Notebook: mutations in a helical minibinder against a HAD family hydrolase

The target site poses a problem of mixed chemistry. Acidic side chains crowd much of it, a few basic ones sit among them, and aromatic rings and open stretches of backbone lie between. A binder has to match each charge with its opposite, cover the rings, and satisfy the polar backbone. The target is a HAD family hydrolase from Microbulbifer, a member of a large enzyme family that typically works through a catalytic aspartate. The binder is an 81-residue minibinder, whose helices 1, 2 and 3 and nearby loops supply the contacts.

All structures and outcomes here are computed, not measured: each effect was read by comparing a structure prediction model's interface scores for a mutant and its parent. The parent is the running best design.

Target sequence: MSRQLVVLDLDETLIHSCHEWIGKKPSFSISNAMVHIRPGAERLLAELSEHFVLAVWTASYGLYIQDIVKRLFGGVDNLEFLLTREDCAQITENDGYDAFVKDTRKIVELGWSYENFIVIDDKPHLVKSEYNNVIEVKPYYGSTIDEELFTLADQIVSLKGSNLKNAAKI
Starting binder, the first parent: QSLSEALMEAELHELFKASGIARDDARRILNEIKRAQERYGDDGDDEEMREAVKAFLKGFEAYSESLVDQIMDILKKYRNQ

Predicted complex (target, then binder):
């Protein structure tokens, strides 16, 4: 059976980082940033790693990316790949802001077929894919009562061994 | 949200766009500014707020003295409206 891959976003998907106190103690700090790990993220990653190859694609650049990857994944060596803002395409959206698009053809260039990977992201409109394989999560902003990730592991694990092209269909 | 606060946010968003700051970075910087305003309040020293703004911009590799000055001008414009 072919290896299957889960590509994970960081900010507002697994963590929320900020410089100001938001009313709760952070999970850890890096220099002047407080990092809040989303409830259930570490359990999710542990469960997914038993069934899937894991990778990260963040649209951030990154004063803190290596430290976050070390804390959540044990280091870059435990990822199939780490892609950052430098790997995104830059666009200008309708309201005049610039944004960064994760073009999943880059994942294909790294040797993966669409049948065998999914992308988890809080901004699916900024993930360009030929298929419906981007699973949206609600954005995380540090709430201690957030429950978004609790059922996500079961949802994703249930897809193991199937064709992942349309894993995000309704 | 008051009208004064909404106008301040609109001006900051236009400044961020004109400065080439991407949407997600602008949103994070604005949220940090709003949290800092709650902490320092009206009695806070402008220097404390200015140093906080510098730190936010540096965290997103968007720092310039000109941008800090323009942000502070906007914040002062709406302080007591």
């Amino acid at each position: 059976m072919s290896r299957q891959l889960v590509v994970l976003d960081l900010d507002e998907t697994l963590i929320h980082s900020c410089h100001e106190w938001i009313g709760k103690k952070p999970s850890f700090s890096i220099s002047n940033a407080m990092v809040h790990i989303r409830p259930g993220a570490e359990r999710l990653l542990a469960e997914l790693s038993e069934h899937f190859v894991l990778a990260v694609w963040t649209a951030s650049y990154g004063l803190y990316i290596q430290d976050i990857v070390k804390r959540l994944f044990g280091g870059v060596d435990n990822l199939e790949f780490l892609l950052t803002r430098e790997d995104c395409a830059q666009i200008t959206e309708n309201d005049g802001y610039d944004a960064f698009v994760k073009d999943t053809r880059k994942i294909v260039e790294l040797g993966w077929s669409y049948e065998n990977f999914i992308v988890i992201d809080d901004k699916p409109h900024l993930v360009k894919s030929e298929y419906n394989n981007v699973i949206e999560v609600k954005p995380y902003y540090g709430s201690t009562i957030d429950e978004e990730l609790f059922t996500l592991a079961d949802q994703i694990v249930s897809l193991k061994g199937s064709n992942l092209k349309n894993a995000a269909k309704i | 949200q008051s009208l004064s606060e909404a106008l301040m946010e609109a001006e900051l968003h236009e400044l961020f766009k004109a400065s080439g700051i991407a949407r997600d970075d602008a949103r994070r910087i604005l949220n940090e500014i709003k949290r800092a305003q709650e902490r320092y309040g009206d009695d806070g020293d402008d220097e404390e707020m200015r140093e906080a703004v510098k730190a936010f911009l540096k965290g997103f590799e968007a720092y310039s003295e000109s941008l800090v000055d323009q942000i502070m001008d906007i914040l002062k414009k709406y302080r007591n409206q």

In the starting model, binder helix 2 does most of the work. Its Arg23 pairs with the target's Glu93 and Asp95, its Asp24 with Lys123, its Asp25 with Arg85, and its Arg27 and Arg28 with Glu12. On helix 1, His13 and Lys17 meet the strand around the target's Tyr97.

1. Asp24Leu and Ala52Pro were made together. Asp24, on helix 2, formed a salt bridge with the target's Lys123; Ala52, on helix 3, only grazed Glu20. The pair is predicted to be very harmful, and the parent was kept. The model settled on no reliable placement, so new contacts cannot be read. Leucine cannot pair with a lysine's charge, and proline tends to break helices; either may have contributed.

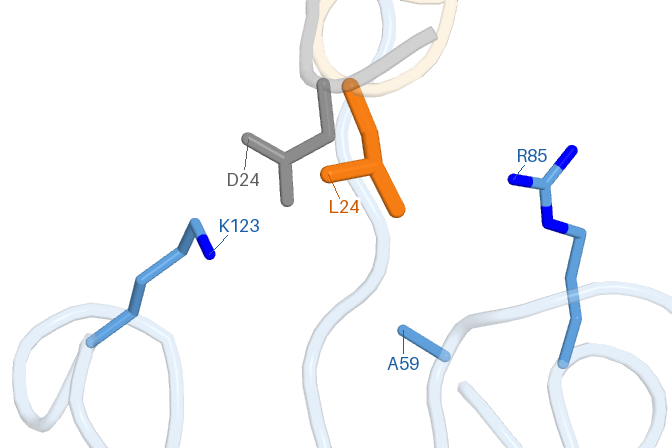
Close-up of Asp24Leu, old side chain gray, new one orange, with the target's Ala59, Arg85 and Lys123 in blue. Each close-up shows one of several predicted models, with close polar atoms joined by dashes; a bond that most other predictions lack is treated as absent in the text.

2. The next mutant carried Lys17Arg and Phe60Ile. The Lys17 side chain hydrogen-bonded to the backbone of the target's Asp95 and packed against Gly96 and Tyr97. Phe60, at the end of helix 3, made a hydrogen bond to Tyr61 through its own backbone. Predicted binding was reduced, so the parent stayed. Arg17 repeated every contact of the lysine, while Ile60 only brushed Tyr61. The visible loss is therefore at position 60, though the pair was not separated.

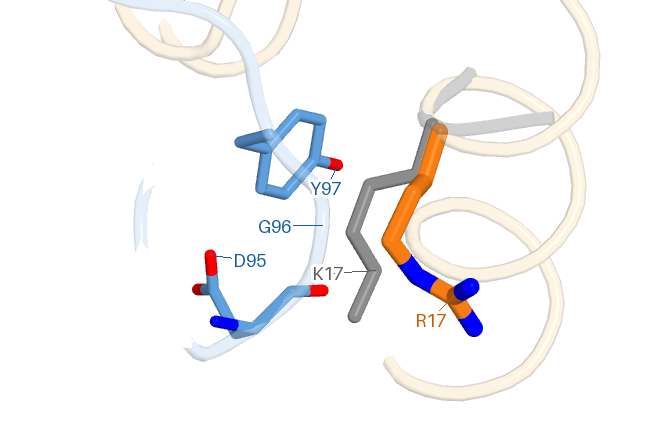
Close-up of Lys17Arg with the target's Asp95, Gly96 and Tyr97.

3. Two helix 2 mutations followed, Glu32Tyr and Arg35Ile. Glu32 lay against the target's Cys18, His19 and Glu20, its side chain hydrogen-bonding to the backbone of the latter two; Arg35 packed on Glu20 and Ile22. The predicted effect was strongly negative, and the parent was retained. Tyr32 kept the bond to the His19 backbone but lost Glu20, and Ile35 lost Ile22. Arg28 gained a salt bridge with Asp11, which did not compensate. Isoleucine also removes a positive charge beside acidic Glu20, a likely part of the cost.

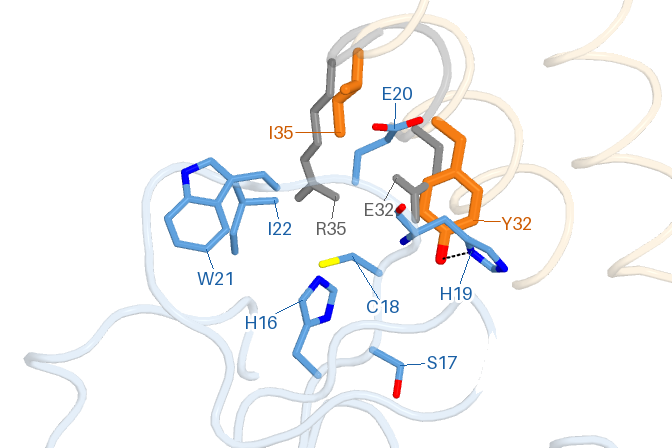
Close-up of Glu32Tyr and Arg35Ile with the target's His16, Ser17, Cys18, His19, Glu20, Trp21 and Ile22.

4. Ala22His and Arg28Lys were paired. Ala22, in the loop before helix 2, packed on the target's Asp98 and Phe100; Arg28 packed on Asp11 and bridged to Glu12, with Lys123 uncomfortably near. Predicted affinity was lower, and the parent was unchanged. Yet His22 added a hydrogen bond to Gln90 and contact with Ala99, and Lys28 exchanged its Glu12 bridge for one to Asp11. Arg23, Arg35 and Glu61 also picked up contacts. The contact list does not explain the drop.

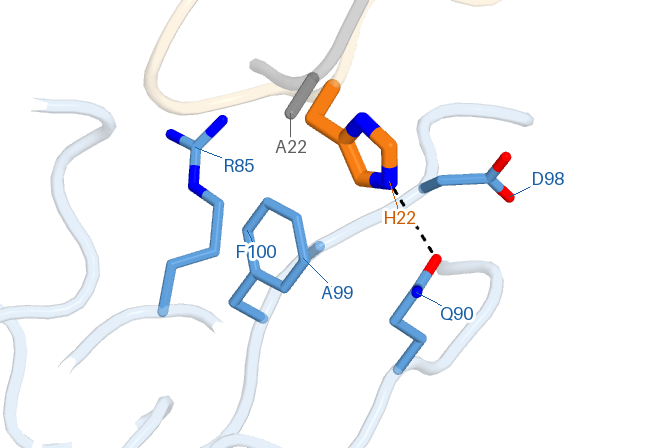
Close-up of Ala22His with the target's Arg85, Gln90, Asp98, Ala99 and Phe100.

5. Ala22Leu was combined with Asp24Tyr. In the parent, Ala22 rested on the target's Asp98 and Phe100, and Asp24 held its salt bridge to Lys123. This mutant is predicted to be very harmful; the parent carried on. No trustworthy pose emerged. Tyrosine, like the leucine tried earlier at position 24, lacks the negative charge that Lys123 calls for, which may be one reason.

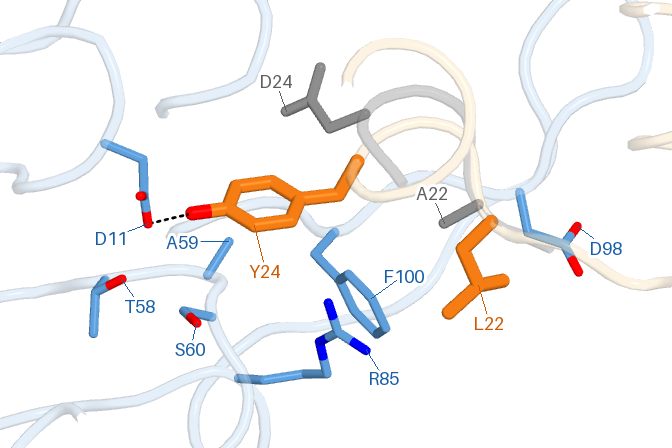
Close-up of Asp24Tyr and Ala22Leu with the target's Asp11, Thr58, Ala59, Ser60, Arg85, Asp98 and Phe100.

6. Glu32Asp and Glu61Gly came next. Glu32 had the contacts with the target's Cys18, His19 and Glu20 described above, and Glu61, in the loop after helix 3, packed on Tyr61. The pair is predicted to be helpful, and this mutant became the new parent with both mutations. Asp32 kept its side-chain bonds to the backbone of His19 and Glu20 and added one to His19 itself, though it no longer packed on Cys18 or Glu20. Gly61 hardly met Tyr61, while Phe60 now packed on His19. The shorter acid may suit this polar stretch, but the share of each mutation is unknown.

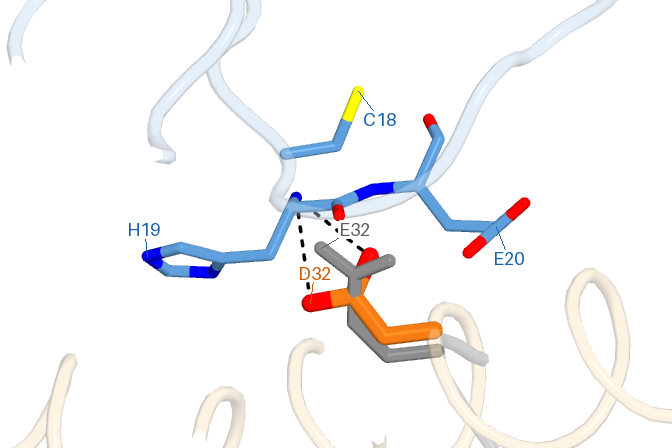
Close-up of Glu32Asp with the target's Cys18, His19 and Glu20.

7. On the new parent, Ala22Ile and Arg35Tyr were tried. Ala22 now packed on the target's Phe100 alone, and Arg35 on Glu20 and Ile22. Predicted binding was greatly reduced, and the parent stood. Ile22 actually touched more, reaching Asp98, Ala99 and Phe100, and Tyr35 kept both of arginine's neighbors. Asp32, however, lost its bond to the Glu20 backbone. Losing the positive charge near Glu20 may have hurt, but these changes hardly account for so large a fall.

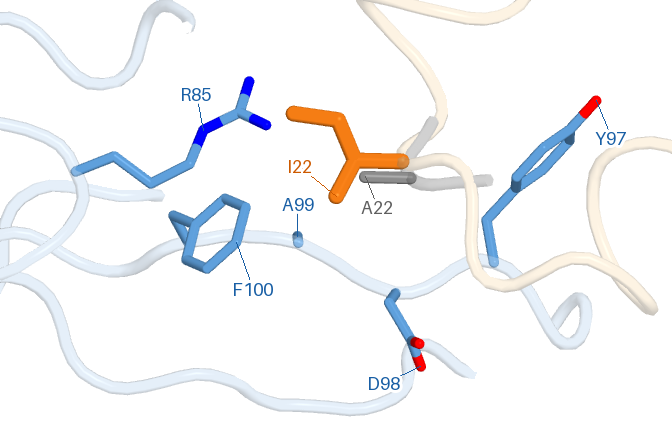
Close-up of Ala22Ile with the target's Arg85, Tyr97, Asp98, Ala99 and Phe100.

8. This mutant joined Asp25Phe to Ala36Lys, both on helix 2. Asp25 formed a salt bridge with the target's Arg85, and Ala36 packed on Glu20. The predicted effect was negative and large, leaving the parent in place. The model gave no dependable pose. Phenylalanine cannot answer arginine's charge, a plausible cause, although the part played by Lys36 is unresolved.

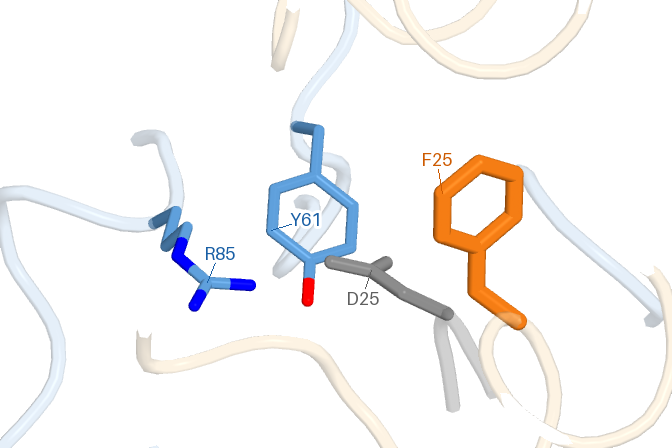
Close-up of Asp25Phe with the target's Tyr61 and Arg85.

9. Arg23Leu and Phe56Trp were introduced together. Arg23 bridged to the target's Glu93 and Asp95, packed on Tyr97, and bonded backbone to backbone with Asp98; Phe56, on helix 3, packed on His19 and Glu20. The mutant is predicted to be very harmful, and the parent was kept. Leu23 retained the Tyr97 packing and the backbone bond but lost both salt bridges. Trp56 held the same neighbors as phenylalanine, and Asp32 gained packing on Glu20. The missing charge at position 23 is the clearest suspect.

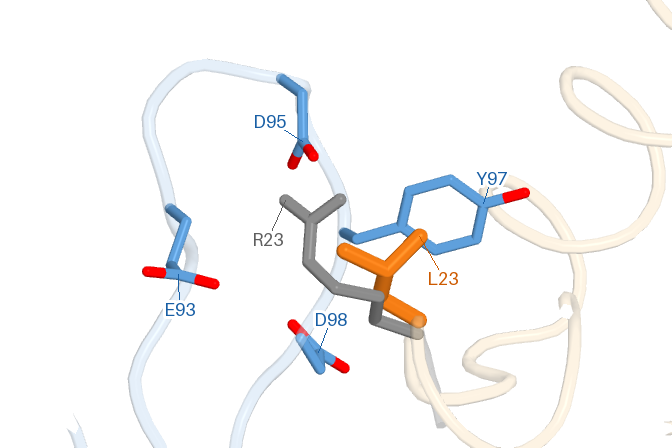
Close-up of Arg23Leu with the target's Glu93, Asp95, Tyr97 and Asp98.

10. Position 23 was changed again, with Arg23Glu beside Phe60Leu. The arginine had the contacts just listed, and Phe60 packed on the target's His19. Predicted affinity was much lower, so the parent remained. No pose could be relied on. Glutamate would put a negative charge next to Glu93 and Asp95, where repulsion is likely.

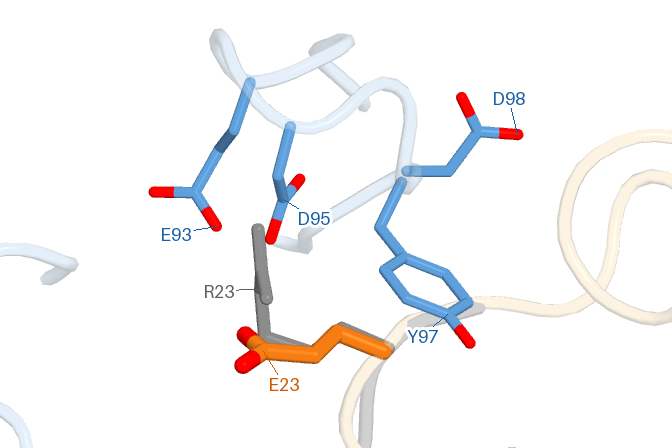
Close-up of Arg23Glu with the target's Glu93, Asp95, Tyr97 and Asp98.

11. His13Arg was paired with Ala36Ile. His13, on helix 1, packed on the target's Tyr97 and hydrogen-bonded to it through both side chain and backbone; Ala36 packed on Glu20. Predicted binding fell sharply, and the parent was not replaced. With no settled pose, the cause is open. The bulk of isoleucine in alanine's place is one possibility, and the loss of histidine's ring beside Tyr97 is another.

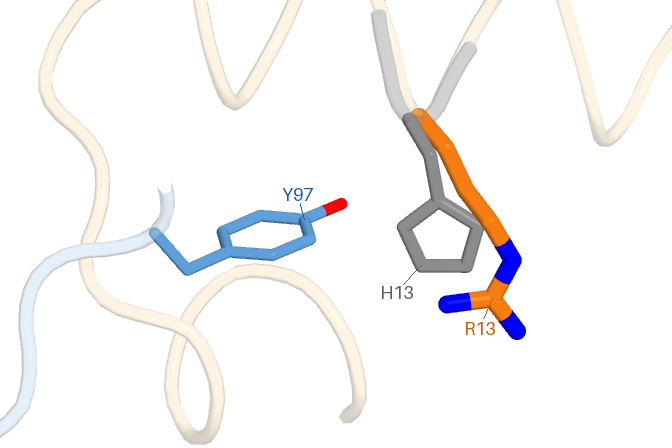
Close-up of His13Arg with the target's Tyr97.

12. Lys17Glu and Arg23Met changed two basic residues at once. Lys17 reached the backbone of the target's Asp95 and packed on Gly96 and Tyr97, while Arg23 bridged to Glu93 and Asp95. The pair is predicted to be very harmful; the parent held. The pose was again unreliable. Two positive charges were lost and a negative one added near acidic residues, which probably disfavors binding.

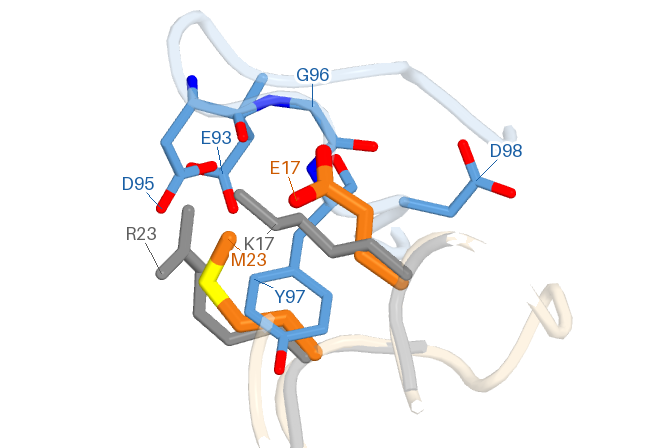
Close-up of Arg23Met and Lys17Glu, laid onto the earlier design's pose, with the target's Glu93, Asp95, Gly96, Tyr97 and Asp98.

13. Lys17Thr was made with Asp32Gln. Lys17 had the same contacts as before, and Asp32 hydrogen-bonded through its side chain to the target's His19 and to the backbone of His19 and Glu20. The predicted effect was strongly negative, and the parent stayed. No firm pose was found. Threonine is shorter than lysine and uncharged, so it may not reach the Asp95 backbone; glutamine's contribution cannot be separated.

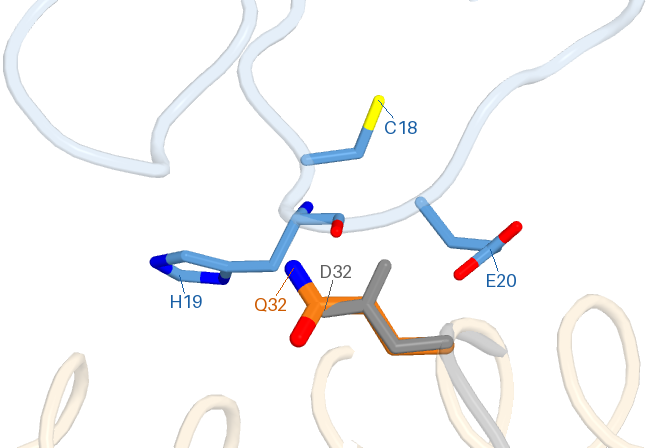
Close-up of Asp32Gln, laid onto the earlier design's pose, with the target's Cys18, His19 and Glu20.

14. Arg39Met and Gly61Arg were tested on the same parent. Arg39, on helix 2, formed a salt bridge with the target's Glu20, and Gly61 had little contact with Tyr61. Predicted binding was reduced, and the parent was kept. Arg61 packed on Tyr61 and Leu63, but Met39 scarcely reached Glu20, and Asp32 lost its bond to the Glu20 backbone. An uncharged methionine cannot replace the salt bridge, which may outweigh the new packing.

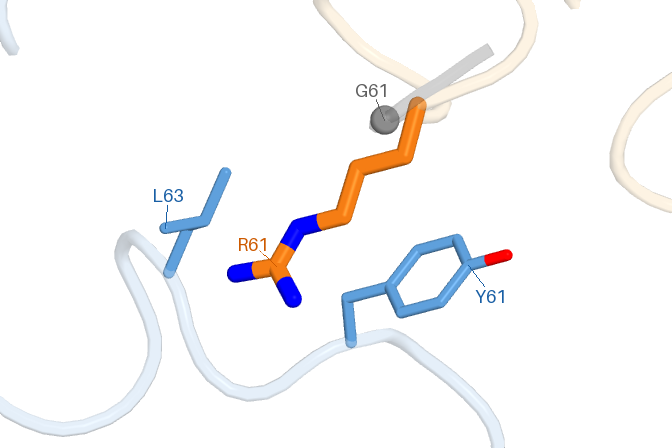
Close-up of Gly61Arg with the target's Tyr61 and Leu63.

15. Ala52Lys and Phe60His were both on helix 3. Ala52 had no steady contact with the target, and Phe60 packed on His19. Predicted affinity was higher, and the mutant became the parent. Lys52 formed a salt bridge with Glu20, while His60 made only light contact with His19 and Tyr61. Asp32 regained packing on Cys18 and Glu20 but lost its bond to the His19 side chain, and Arg35 gained a hydrogen bond to His16. The new opposite charge facing Glu20 is a likely benefit, though the two mutations were not isolated.

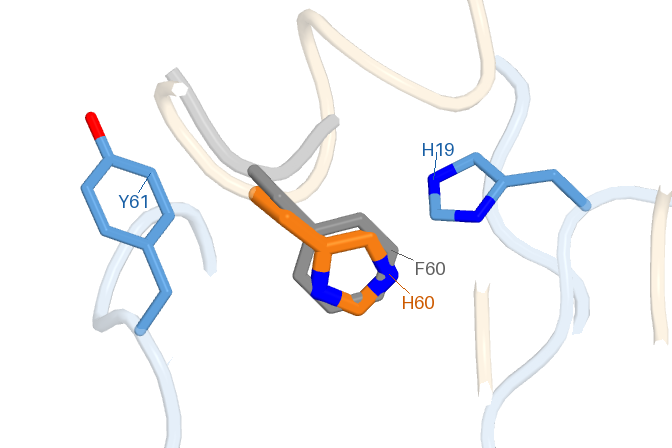
Close-up of Phe60His with the target's His19 and Tyr61.

That mutant is the best overall. It carries Glu32Asp, Ala52Lys, Phe60His and Glu61Gly, and its predicted binding is far better than that of the starting design.

Final binder: QSLSEALMEAELHELFKASGIARDDARRILNDIKRAQERYGDDGDDEEMREKVKAFLKGHGAYSESLVDQIMDILKKYRNQ

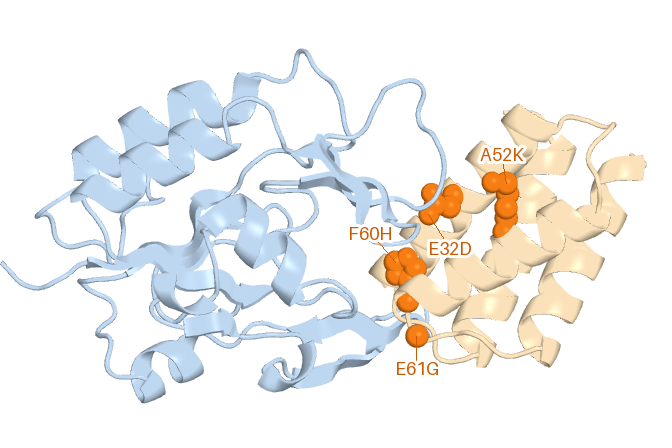
The whole final complex, target pale blue and binder pale orange, with the side chains that differ from the start as orange spheres.

What this target wants from a binder, as far as the predictions go, is charge matching around a few close contacts. Since every mutant carried two mutations, each lesson is provisional.

The predictions favor arginine at position 23, facing Glu93 and Asp95: leucine, methionine and glutamate all came with large losses. They favor aspartate at 24 and 25, opposite Lys123 and Arg85, over the uncharged residues tried. At 17, lysine did best; arginine kept its contacts in a mutant that fared worse, and glutamate and threonine appeared in much worse ones. Histidine at 13 suits Tyr97 better than arginine did, on one trial.

Around Glu20, positive side chains are favored at 35, 39 and 52, and a short acid at 32, where it can bond to the backbone of His19 and Glu20. Position 36 did best as alanine; even lysine, whose charge should suit Glu20, came with a large loss. Alanine also did best at 22, where larger residues could add contacts without any predicted gain. Phenylalanine at 56 remains the safer choice, while position 60 is unclear.

Things to avoid are acids near Glu93 and Asp95, uncharged replacements for salt-bridging residues, and added bulk valued only for the contacts it makes.